Interviewer: The binder covers a surface of strands and loops on restriction endonuclease subunit S from Enterobacteriaceae, where isoleucines lie among charged side chains.

The target sequence is: MSCRYLKIEDFCSTGSGGTPSRAKPEYYEGGDIPWIKSGDLKDSKIYEANEYITAAGLENSSAKIVEKDSILIAMYGATVGRLAILGINAATNQAICNIRPEKTIAD

The starting antibody Fv is: VH: QVQLVQSGAEVKKPGASVKVSCKASGYTPPTDDTEWVRQAPRQGLEWMGEINPLLGTARLNQKFKDRVTMTRDTSTSTVYMELSSLRSEDTAVYYCARDNSGKYEMYWGQGTLVTVSS VL: DIVMTQTPLSLSVTPGQPASISCRSSQSLTLLLGVTLLYWYLHKPGQPPQLLIYEASNRASGVPDRFSGSGSGTDFTLKISRVEAEDVGVYYCMQRLRYPATFGGGTKVEIK

Folding the sequences together gives this model.
């Protein structure tokens, strides 16, 4: 059987993440919601975030919580093509596409 | 340390509903999921579903179809599991668990015995 | 649903001797990057279950190093290098690759 190529959007909820406004410190200070950026993807499983946002930051941005054990892929920029698997539930920035395990190209 | 305290044992008749609570005492990360697992007498463990208490969204075992509902009350740090249209085979100990994946830990409630008898 | 099959159903072990428990899944549990969504739990009498091994081979916090997990794909093993009295209970493997999460049927470990 020859190699098959599939579009990512056929198998992932290509939800865009988001970046809460940097002009609003209340979106970041004291936050305990992990927020993953494309630069954090290092072809490994992520159990910690380097940056956190508040509930207000999440609610007032396009950031969305992505489930633990989802596959993350950087979609553009200097890190394009880097992967990770979430070991925690976390929000992501706009440069990350998520793929849930039950929708992966396992076959 | 975090403790998960569940509501007390219940005795129900077939066709009734039961709602079991699971309250966290102490800090828990807001993004950690809460799961529900049960064990019927002389049976193995069975996963019922999980809820994200920040979002209030749940993933439920289709075995239970529309009989199971999971909800939360963020103001009291409490998660609920409600099982309706009870049958005798729903007699089990019901456990809640909180997955603290960032620290490679799980916290478990003490279990709630639900007995369904006519 | 992914079916998890454990063997043996029970073990009777002399204290200090090793024990080995096998778990087989109906589908591969290994994702990209070699991450395997297979977990081991111990359910002691009168207590809630406890996590022993996450992702096939990693010990959970506070778990003694006499417990080790191995395997990938569909075949997994939990080993206890020296069984102690406190290790008595029922051991379950579990997968989290697909919803619903599913447990194996359990392996009861007893002391002779």
């Amino acid at each position: 059987m020859s190699c098959r190529y599939l579009k990512i959007e056929d198998f992932c909820s290509t939800g865009s993440g988001g970046t809460p406004s940097r002009a609003k410190p209340e979106y970041y200070e004291g936050g305990d919601i992990p927020w993953i950026k494309s630069g954090d993807l290092k072809d490994s499983k992520i159990y910690e975030a380097n940056e956190y946002i508040t509930a207000a930051g999440l609610e007032n941005s396009s950031a969305k919580i992505v489930e633990k054990d989802s596959i993350l892929i950087a979609m553009y920029g200097a890190t394009v093509g880097r992967l990770a698997i979430l070991g925690i539930n976390a929000a992501t920035n706009q440069a990350i596409c998520n793929i849930r395990p039950e929708k992966t190209i396992a076959d | 340390q975090v403790q998960l305290v569940q509501s007390g044992a219940e005795v129900k008749k077939p066709g009734a509903s039961v709602k079991v609570s699971c309250k966290a005492s102490g800090y828990t990360p807001p993004t950690d999921d809460t799961e529900w697992v049960r064990q019927a007498p002389r049976q193995g463990l069975e996963w019922m579903g999980e809820i994200n208490p920040l979002l209030g969204t749940a993933r439920l075992n289709q075995k239970f179809k529309d009989r199971v509902t999971m909800t939360r009350d963020t103001s009291t740090s409490t998660v609920y599991m409600e099982l309706s249209s009870l049958r005798s085979e729903d007699t089990a100990v019901y456990y809640c668990a909180r997955d603290n994946s960032g620290k490679y830990e799980m916290y478990w409630g003490q279990g709630t015995l639900v007995t369904v008898s006519s | 649903d992914i079916v998890m099959t454990q063997t043996p159903l029970s073990l009777s072990v002399t204290p200090g001797q090793p024990a080995s428990i096998s778990c087989r899944s109906s589908q591969s549990l290994t994702l990209l990057l070699g991450v395997t969504l297979l977990y081991w739990y111990l359910h002691k009498p009168g207590q809630p279950p406890q996590l022993l091994i996450y992702e096939a081979s990693n010990r959970a916090s506070g778990v003694p190093d006499r417990f080790s997990g191995s395997g990938s794909g569909t075949d997994f093993t939990l080993k206890i290098s020296r069984v102690e009295a406190e290790d008595v209970g029922v051991y379950y493997c579990m997968q989290r690759l697909r919803y619903p999460a599913t447990f194996g049927g359990g392996t009861k470990v007893e002391i002779k």

How should we read its variants?

Designer: Every structure and outcome here is a computed prediction, with nothing measured experimentally. HC and LC mark the binder's heavy and light chains, and numbering runs sequentially along each chain. Each variant is compared with the template, the best design so far.

Interviewer: Start with HC L55->P / LC L33->R. The HC leucine touches target I65, and the LC leucine lies against target D43, S44, A84 and I85.

Designer: The modelled interaction gets much weaker, and no reliable binding arrangement emerges. Proline may distort CDR-H2, or arginine may bring charge into a partly nonpolar site, but the effects can't be separated.

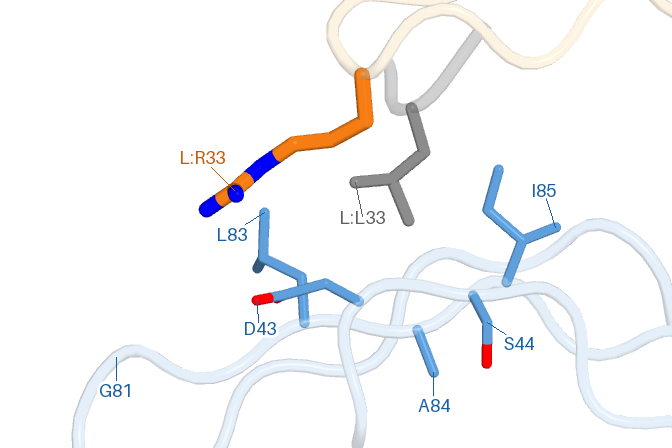
LC L33->R near target D43, S44, A84 and I85, with the old side chain gray, the new one orange and target residues blue. In every panel, a dashed line is a polar contact in that particular model; the text counts only contacts that most of the models share.

Interviewer: What about HC D33->A / HC S101->N? The originals hydrogen-bond to target N89 and K68, respectively.

Designer: The pair is predicted to be neutral. Alanine hardly reaches target N89, but the asparagine bonds to that residue's backbone and rests on target I88, so gains may offset losses.

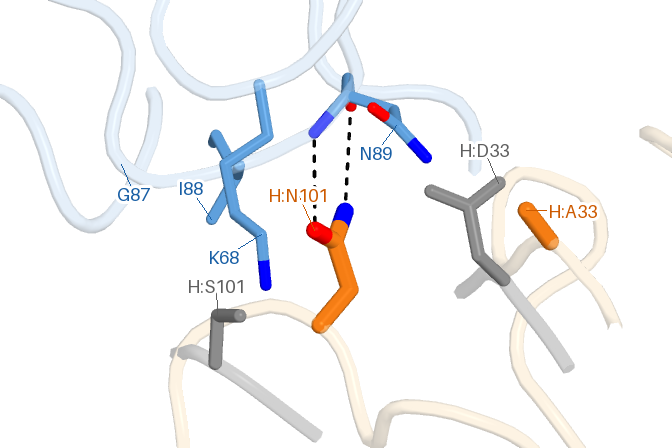
HC D33->A / HC S101->N beside target K68, I88 and N89.

Interviewer: In HC N52->M / LC L33->F, the asparagine only grazes target N89, while the leucine covers the patch around target A84. What happens?

Designer: This is expected to be a much stronger binder, and it becomes the template. Methionine packs against target I65 and N89, phenylalanine keeps the leucine's contacts and adds target L83, and HC D33 gains a salt bridge to target K68. Both mutations plausibly bury more nonpolar surface, though neither can take sole credit.

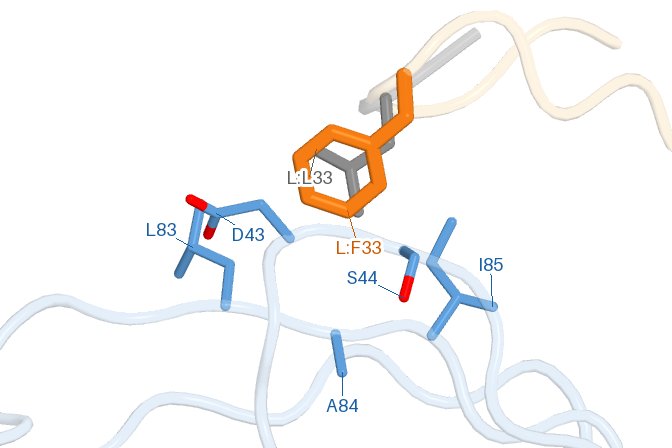
LC L33->F with target D43, S44, L83, A84 and I85.

Interviewer: Take HC L54->I / HC S101->V / LC R98->L. The leucine contacts target I33 and I65, the serine brushes target Y47 and I88, and the arginine meets target T104.

Designer: Together they are predicted to be deleterious. Isoleucine loses target I65, valine finds no lasting partner, and the new LC leucine sits against target E102. Lost packing and a nonpolar group beside an acid may outweigh the contacts gained nearby.

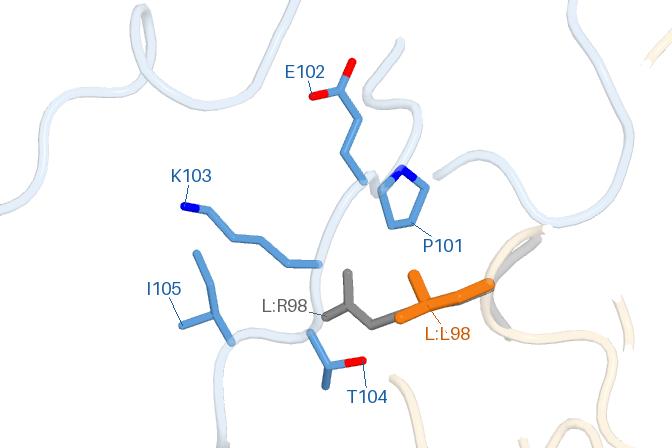
LC R98->L near target E102 and T104.

Interviewer: HC P29->R replaces a CDR-H1 proline that has no consistent target contact. How does it fare?

Designer: The modelled interaction gets stronger, and the mutation is carried forward. Arginine lies against target P34, so its long side chain probably extends the interface. Removing proline might also relax the loop.

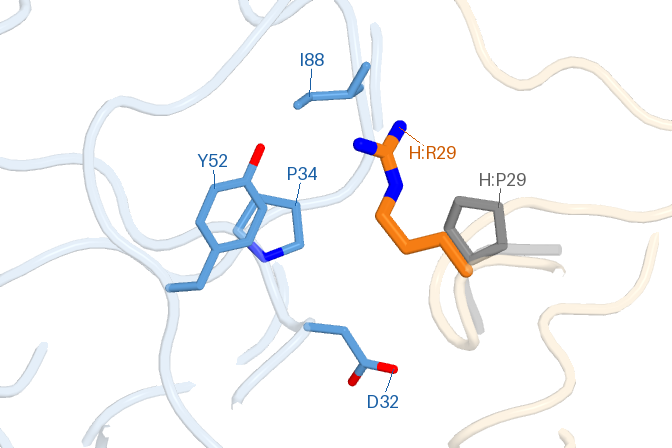
HC P29->R with target D32, P34, Y52 and I88.

Interviewer: And LC R96->A / LC R98->Q? These CDR-L3 arginines only skim target D69 and E102, respectively.

Designer: Predicted binding stays about level. Alanine still skims target D69 and glutamine has no stable contact, while HC E35 pairs with target K68 and the HC G102 backbone bonds to target K45. Neither arginine seems essential in this template.

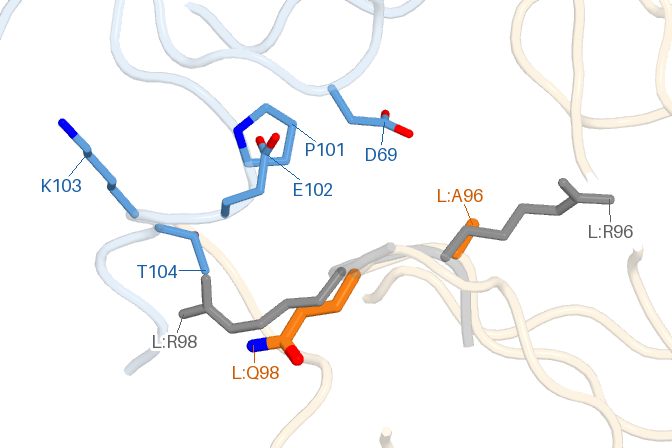
LC R96->A / LC R98->Q near target D69 and E102.

Interviewer: What does LC R96->S do alone, at that marginal contact with target D69?

Designer: It is predicted to be neutral, so the template stands. Serine is just as peripheral, and HC E35 again forms a salt bridge to target K68, perhaps because a nearby positive charge is gone.

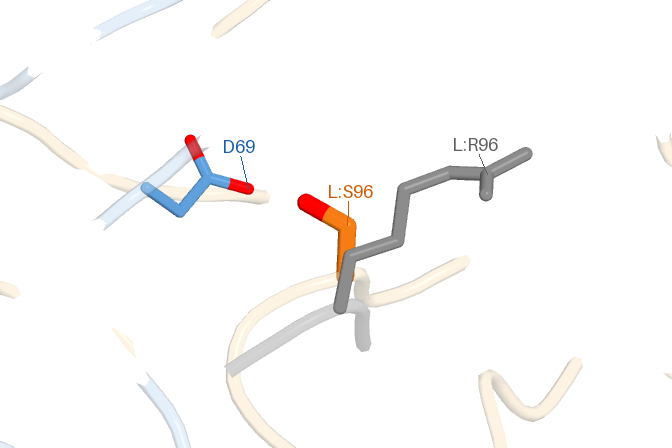
LC R96->S beside target D69.

Interviewer: Consider LC F33->Y / LC R96->K. The ring covers target D43, S44 and L83 through I85, and the arginine grazes target D69.

Designer: That variant is expected to be a much weaker binder, with no dependable placement on the target. Since alanine and serine are tolerated at LC 96, I suspect tyrosine, whose hydroxyl could be crowded or buried without a partner. That remains an inference.

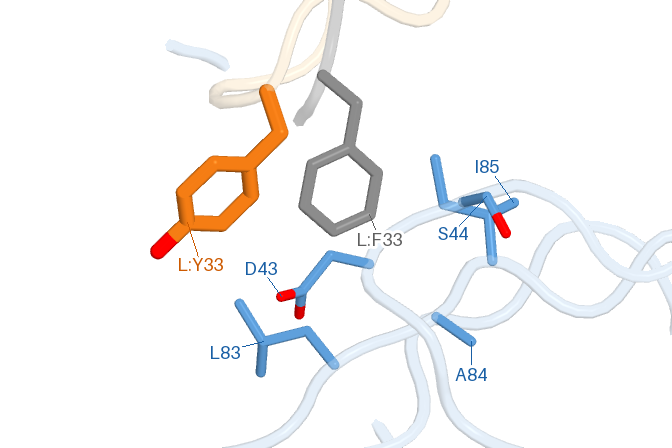
LC F33->Y, overlaid on the template's pose, with target D43, S44, L83, A84 and I85.

Interviewer: HC D33->N changes an aspartate that has a salt bridge to target K68 and a hydrogen bond to target N89. What follows?

Designer: The modelled interaction is essentially unchanged. Asparagine keeps the hydrogen bond, while target K68 loses its bridges to HC 33 and HC E50 and gains one to HC D99. The binder's acids seem able to stand in for one another.

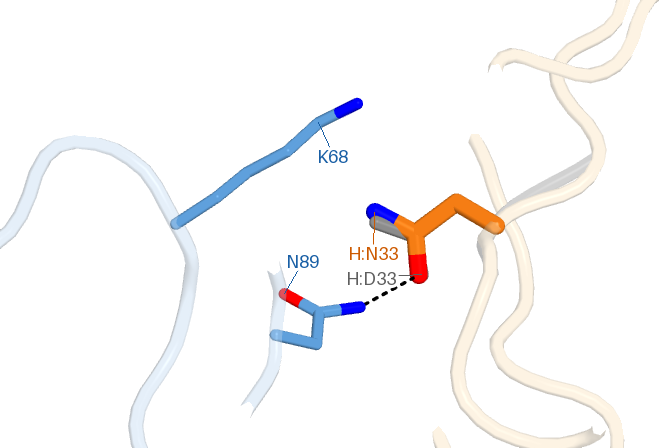
HC D33->N with target K68 and N89.

Interviewer: How about LC V35->R / LC L37->N, in CDR-L1? Valine rests on target I85 and leucine on target D69.

Designer: The pair is predicted to be deleterious. Arginine reaches target K45 and hydrogen-bonds to target Y47, and asparagine bonds to target D69. However, the valine's packing is gone, and HC contacts with target D32, K68 and N89 are lost. The polar bonds apparently don't repay those losses.

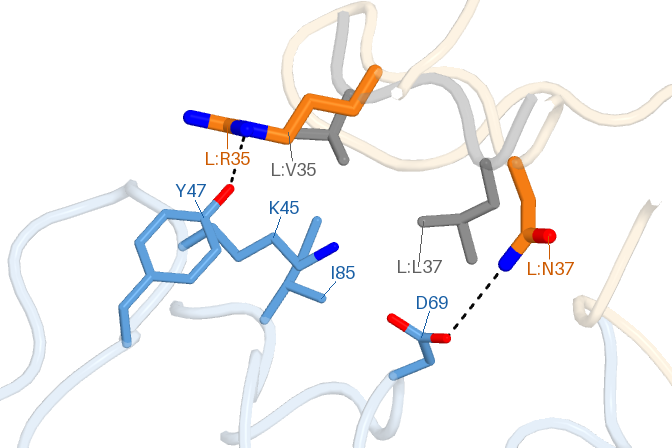
LC V35->R / LC L37->N among target K45, Y47, D69 and I85.

Interviewer: Now HC D33->N / LC T36->N / LC R96->S. The aspartate engages target K68 and N89, the threonine has no regular partner, and the arginine brushes target D69.

Designer: This is expected to be a stronger binder, and all three mutations enter the template. HC N33 keeps the bond to target N89, and HC Y104 shifts its packing from target K68 to Y47. The HC 33 and LC 96 mutations are each neutral alone, which points to LC N36 or a combined effect. LC N36 makes no persistent target contact, so the contacts leave the gain unexplained.

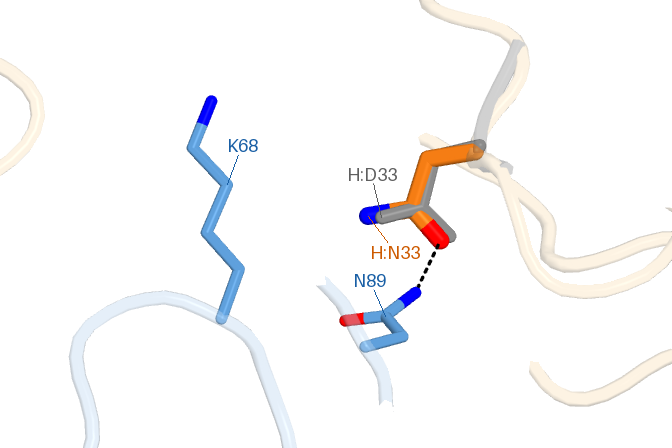
HC D33->N, from the triple variant, beside target K68 and N89.

Interviewer: In HC S101->T / HC Y104->D / LC F33->L, serine grazes target Y47 and I88, tyrosine touches target Y47 and bonds to K68, and phenylalanine covers the target A84 patch. The result?

Designer: The modelled interaction gets weaker. Threonine stays marginal, aspartate holds no contact, and leucine misses target L83 and A84. Losing either aromatic ring could be responsible.

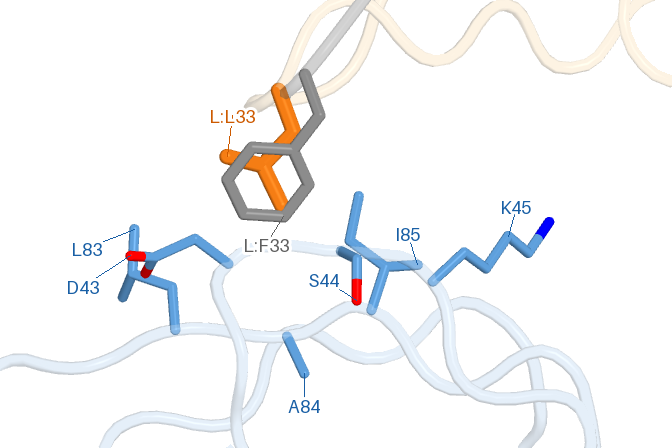
LC F33->L with target D43, S44, L83, A84 and I85.

Interviewer: LC L97->R replaces a leucine lying against target E102. What is the prediction?

Designer: It is predicted to be neutral. Arginine hydrogen-bonds to the backbone of target P101, while LC Y99 takes up packing on target E102, which looks like an even exchange.

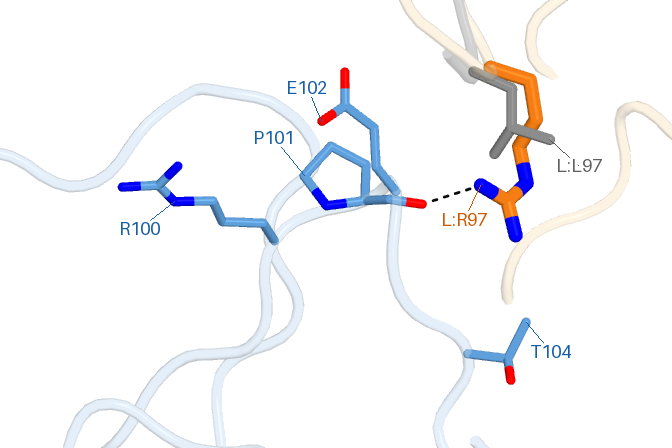
LC L97->R near target R100, P101 and E102.

Interviewer: And HC Y104->P, at the CDR-H3 tyrosine contacting target Y47 and K68?

Designer: Expected binding hardly changes, although proline keeps neither contact. The tyrosine therefore seems dispensable. The earlier loss with HC Y104->D more likely reflects the added charge or an accompanying mutation, such as LC F33->L.

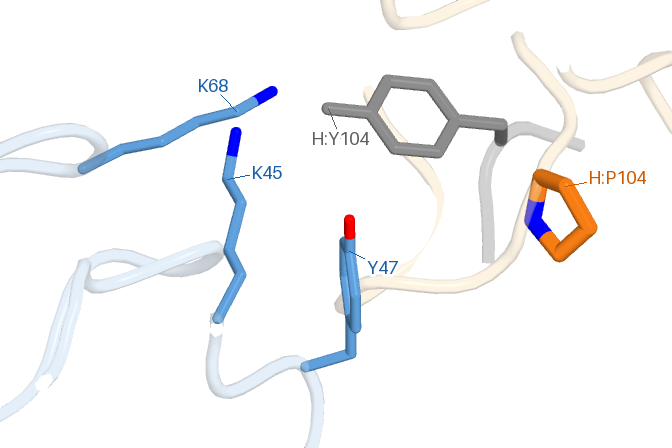
HC Y104->P with target K45, Y47 and K68.

Interviewer: What of HC G102->Q / LC R98->Y? Glycine lightly touches target Y47, G87 and I88, and arginine now forms a salt bridge with target E102.

Designer: This variant is expected to be a weaker binder. Glutamine reaches target E48, tyrosine touches target E102 without pairing charges, and LC E55 stops packing against target Y47. Glutamine at LC 98 is tolerated in an earlier template, so the lost bridge may matter less than tyrosine's bulk or the loss of a flexible glycine.

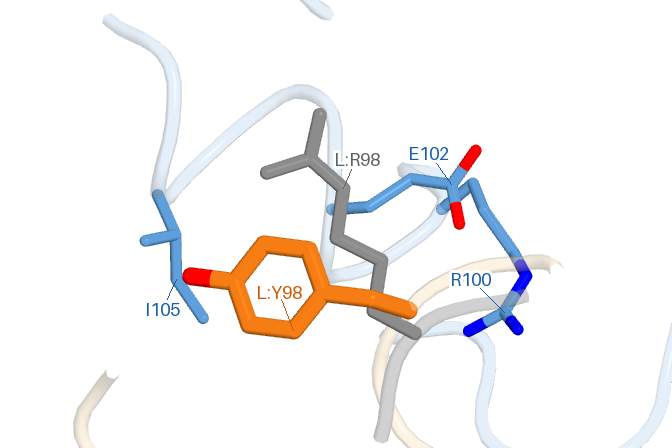
LC R98->Y beside target R100, E102 and I105.

Interviewer: HC P30->N / LC L31->V alters a proline on target D32 and a leucine on target I85 and P101. How does that compare?

Designer: The modelled interaction stays much the same. Both new residues make only glancing contact, but neighbors may compensate: HC R29 meets target D32, LC L37 meets target P101, and LC S96 bonds to target D69.

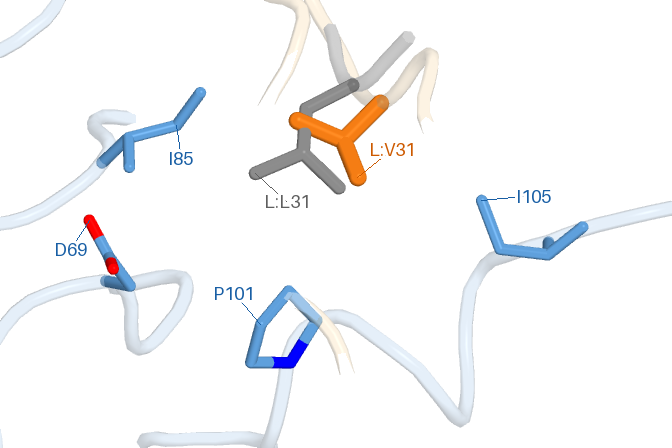
LC L31->V with target D69, I85, P101 and I105.

Interviewer: Take HC M52->Y / HC L55->T. Both originals lie against target I65, and methionine also touches target N89.

Designer: The pair is predicted to be strongly deleterious. Tyrosine retains the methionine's partners, but threonine loses contact. The shorter, polar side chain may leave target I65 poorly covered, though a bad fit of the rigid ring is also possible.

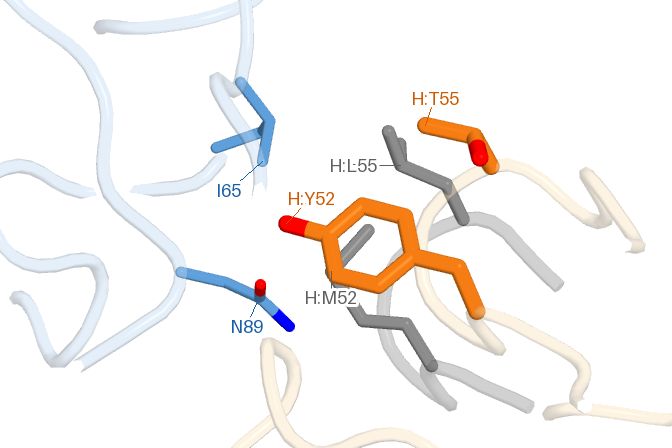
HC M52->Y / HC L55->T beside target I65 and N89.

Interviewer: Which design comes out best overall?

Designer: The one carrying HC P29->R / HC D33->N / HC N52->M / LC L33->F / LC T36->N / LC R96->S. It is expected to be a much stronger binder than the start, and its interface is modelled with confidence.

Its sequence is: VH: QVQLVQSGAEVKKPGASVKVSCKASGYTRPTDNTEWVRQAPRQGLEWMGEIMPLLGTARLNQKFKDRVTMTRDTSTSTVYMELSSLRSEDTAVYYCARDNSGKYEMYWGQGTLVTVSS VL: DIVMTQTPLSLSVTPGQPASISCRSSQSLTLLFGVNLLYWYLHKPGQPPQLLIYEASNRASGVPDRFSGSGSGTDFTLKISRVEAEDVGVYYCMQSLRYPATFGGGTKVEIK

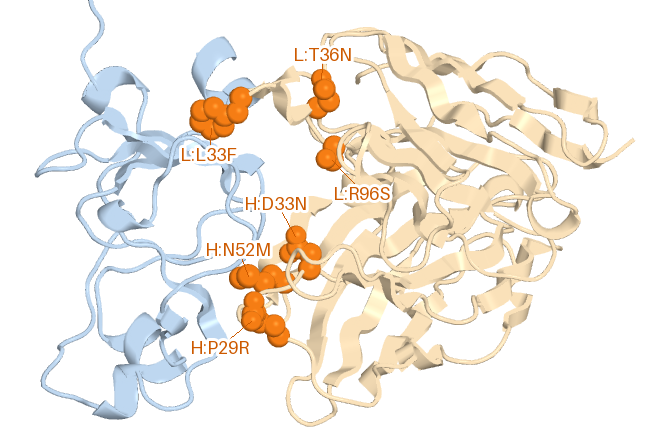
The final complex, with the target pale blue, the binder pale orange and side chains that differ from the start as orange spheres.

Interviewer: So what does this target want from a binder?

Designer: The predictions favor nonpolar cover on two patches. Around target L83 to I85, that means phenylalanine at LC 33, supported by valine at LC 35. Around target I33 and I65, it means methionine at HC 52 and leucines at HC 54 and 55. Most of this evidence comes from combined mutations.

At the edges, they favor arginine at HC 29 against target P34. The best design also keeps a hydrogen bond from HC N33 to target N89, and salt bridges from HC R59, LC E55 and LC R98 to target E67, K45 and E102, respectively. HC 104, LC 96 and LC 97 each tolerate a very different side chain.

The predictions argue against arginine or tyrosine at LC 33, proline or threonine at HC 55, and trading the nonpolar packing of LC 35 and 37 for hydrogen bonds.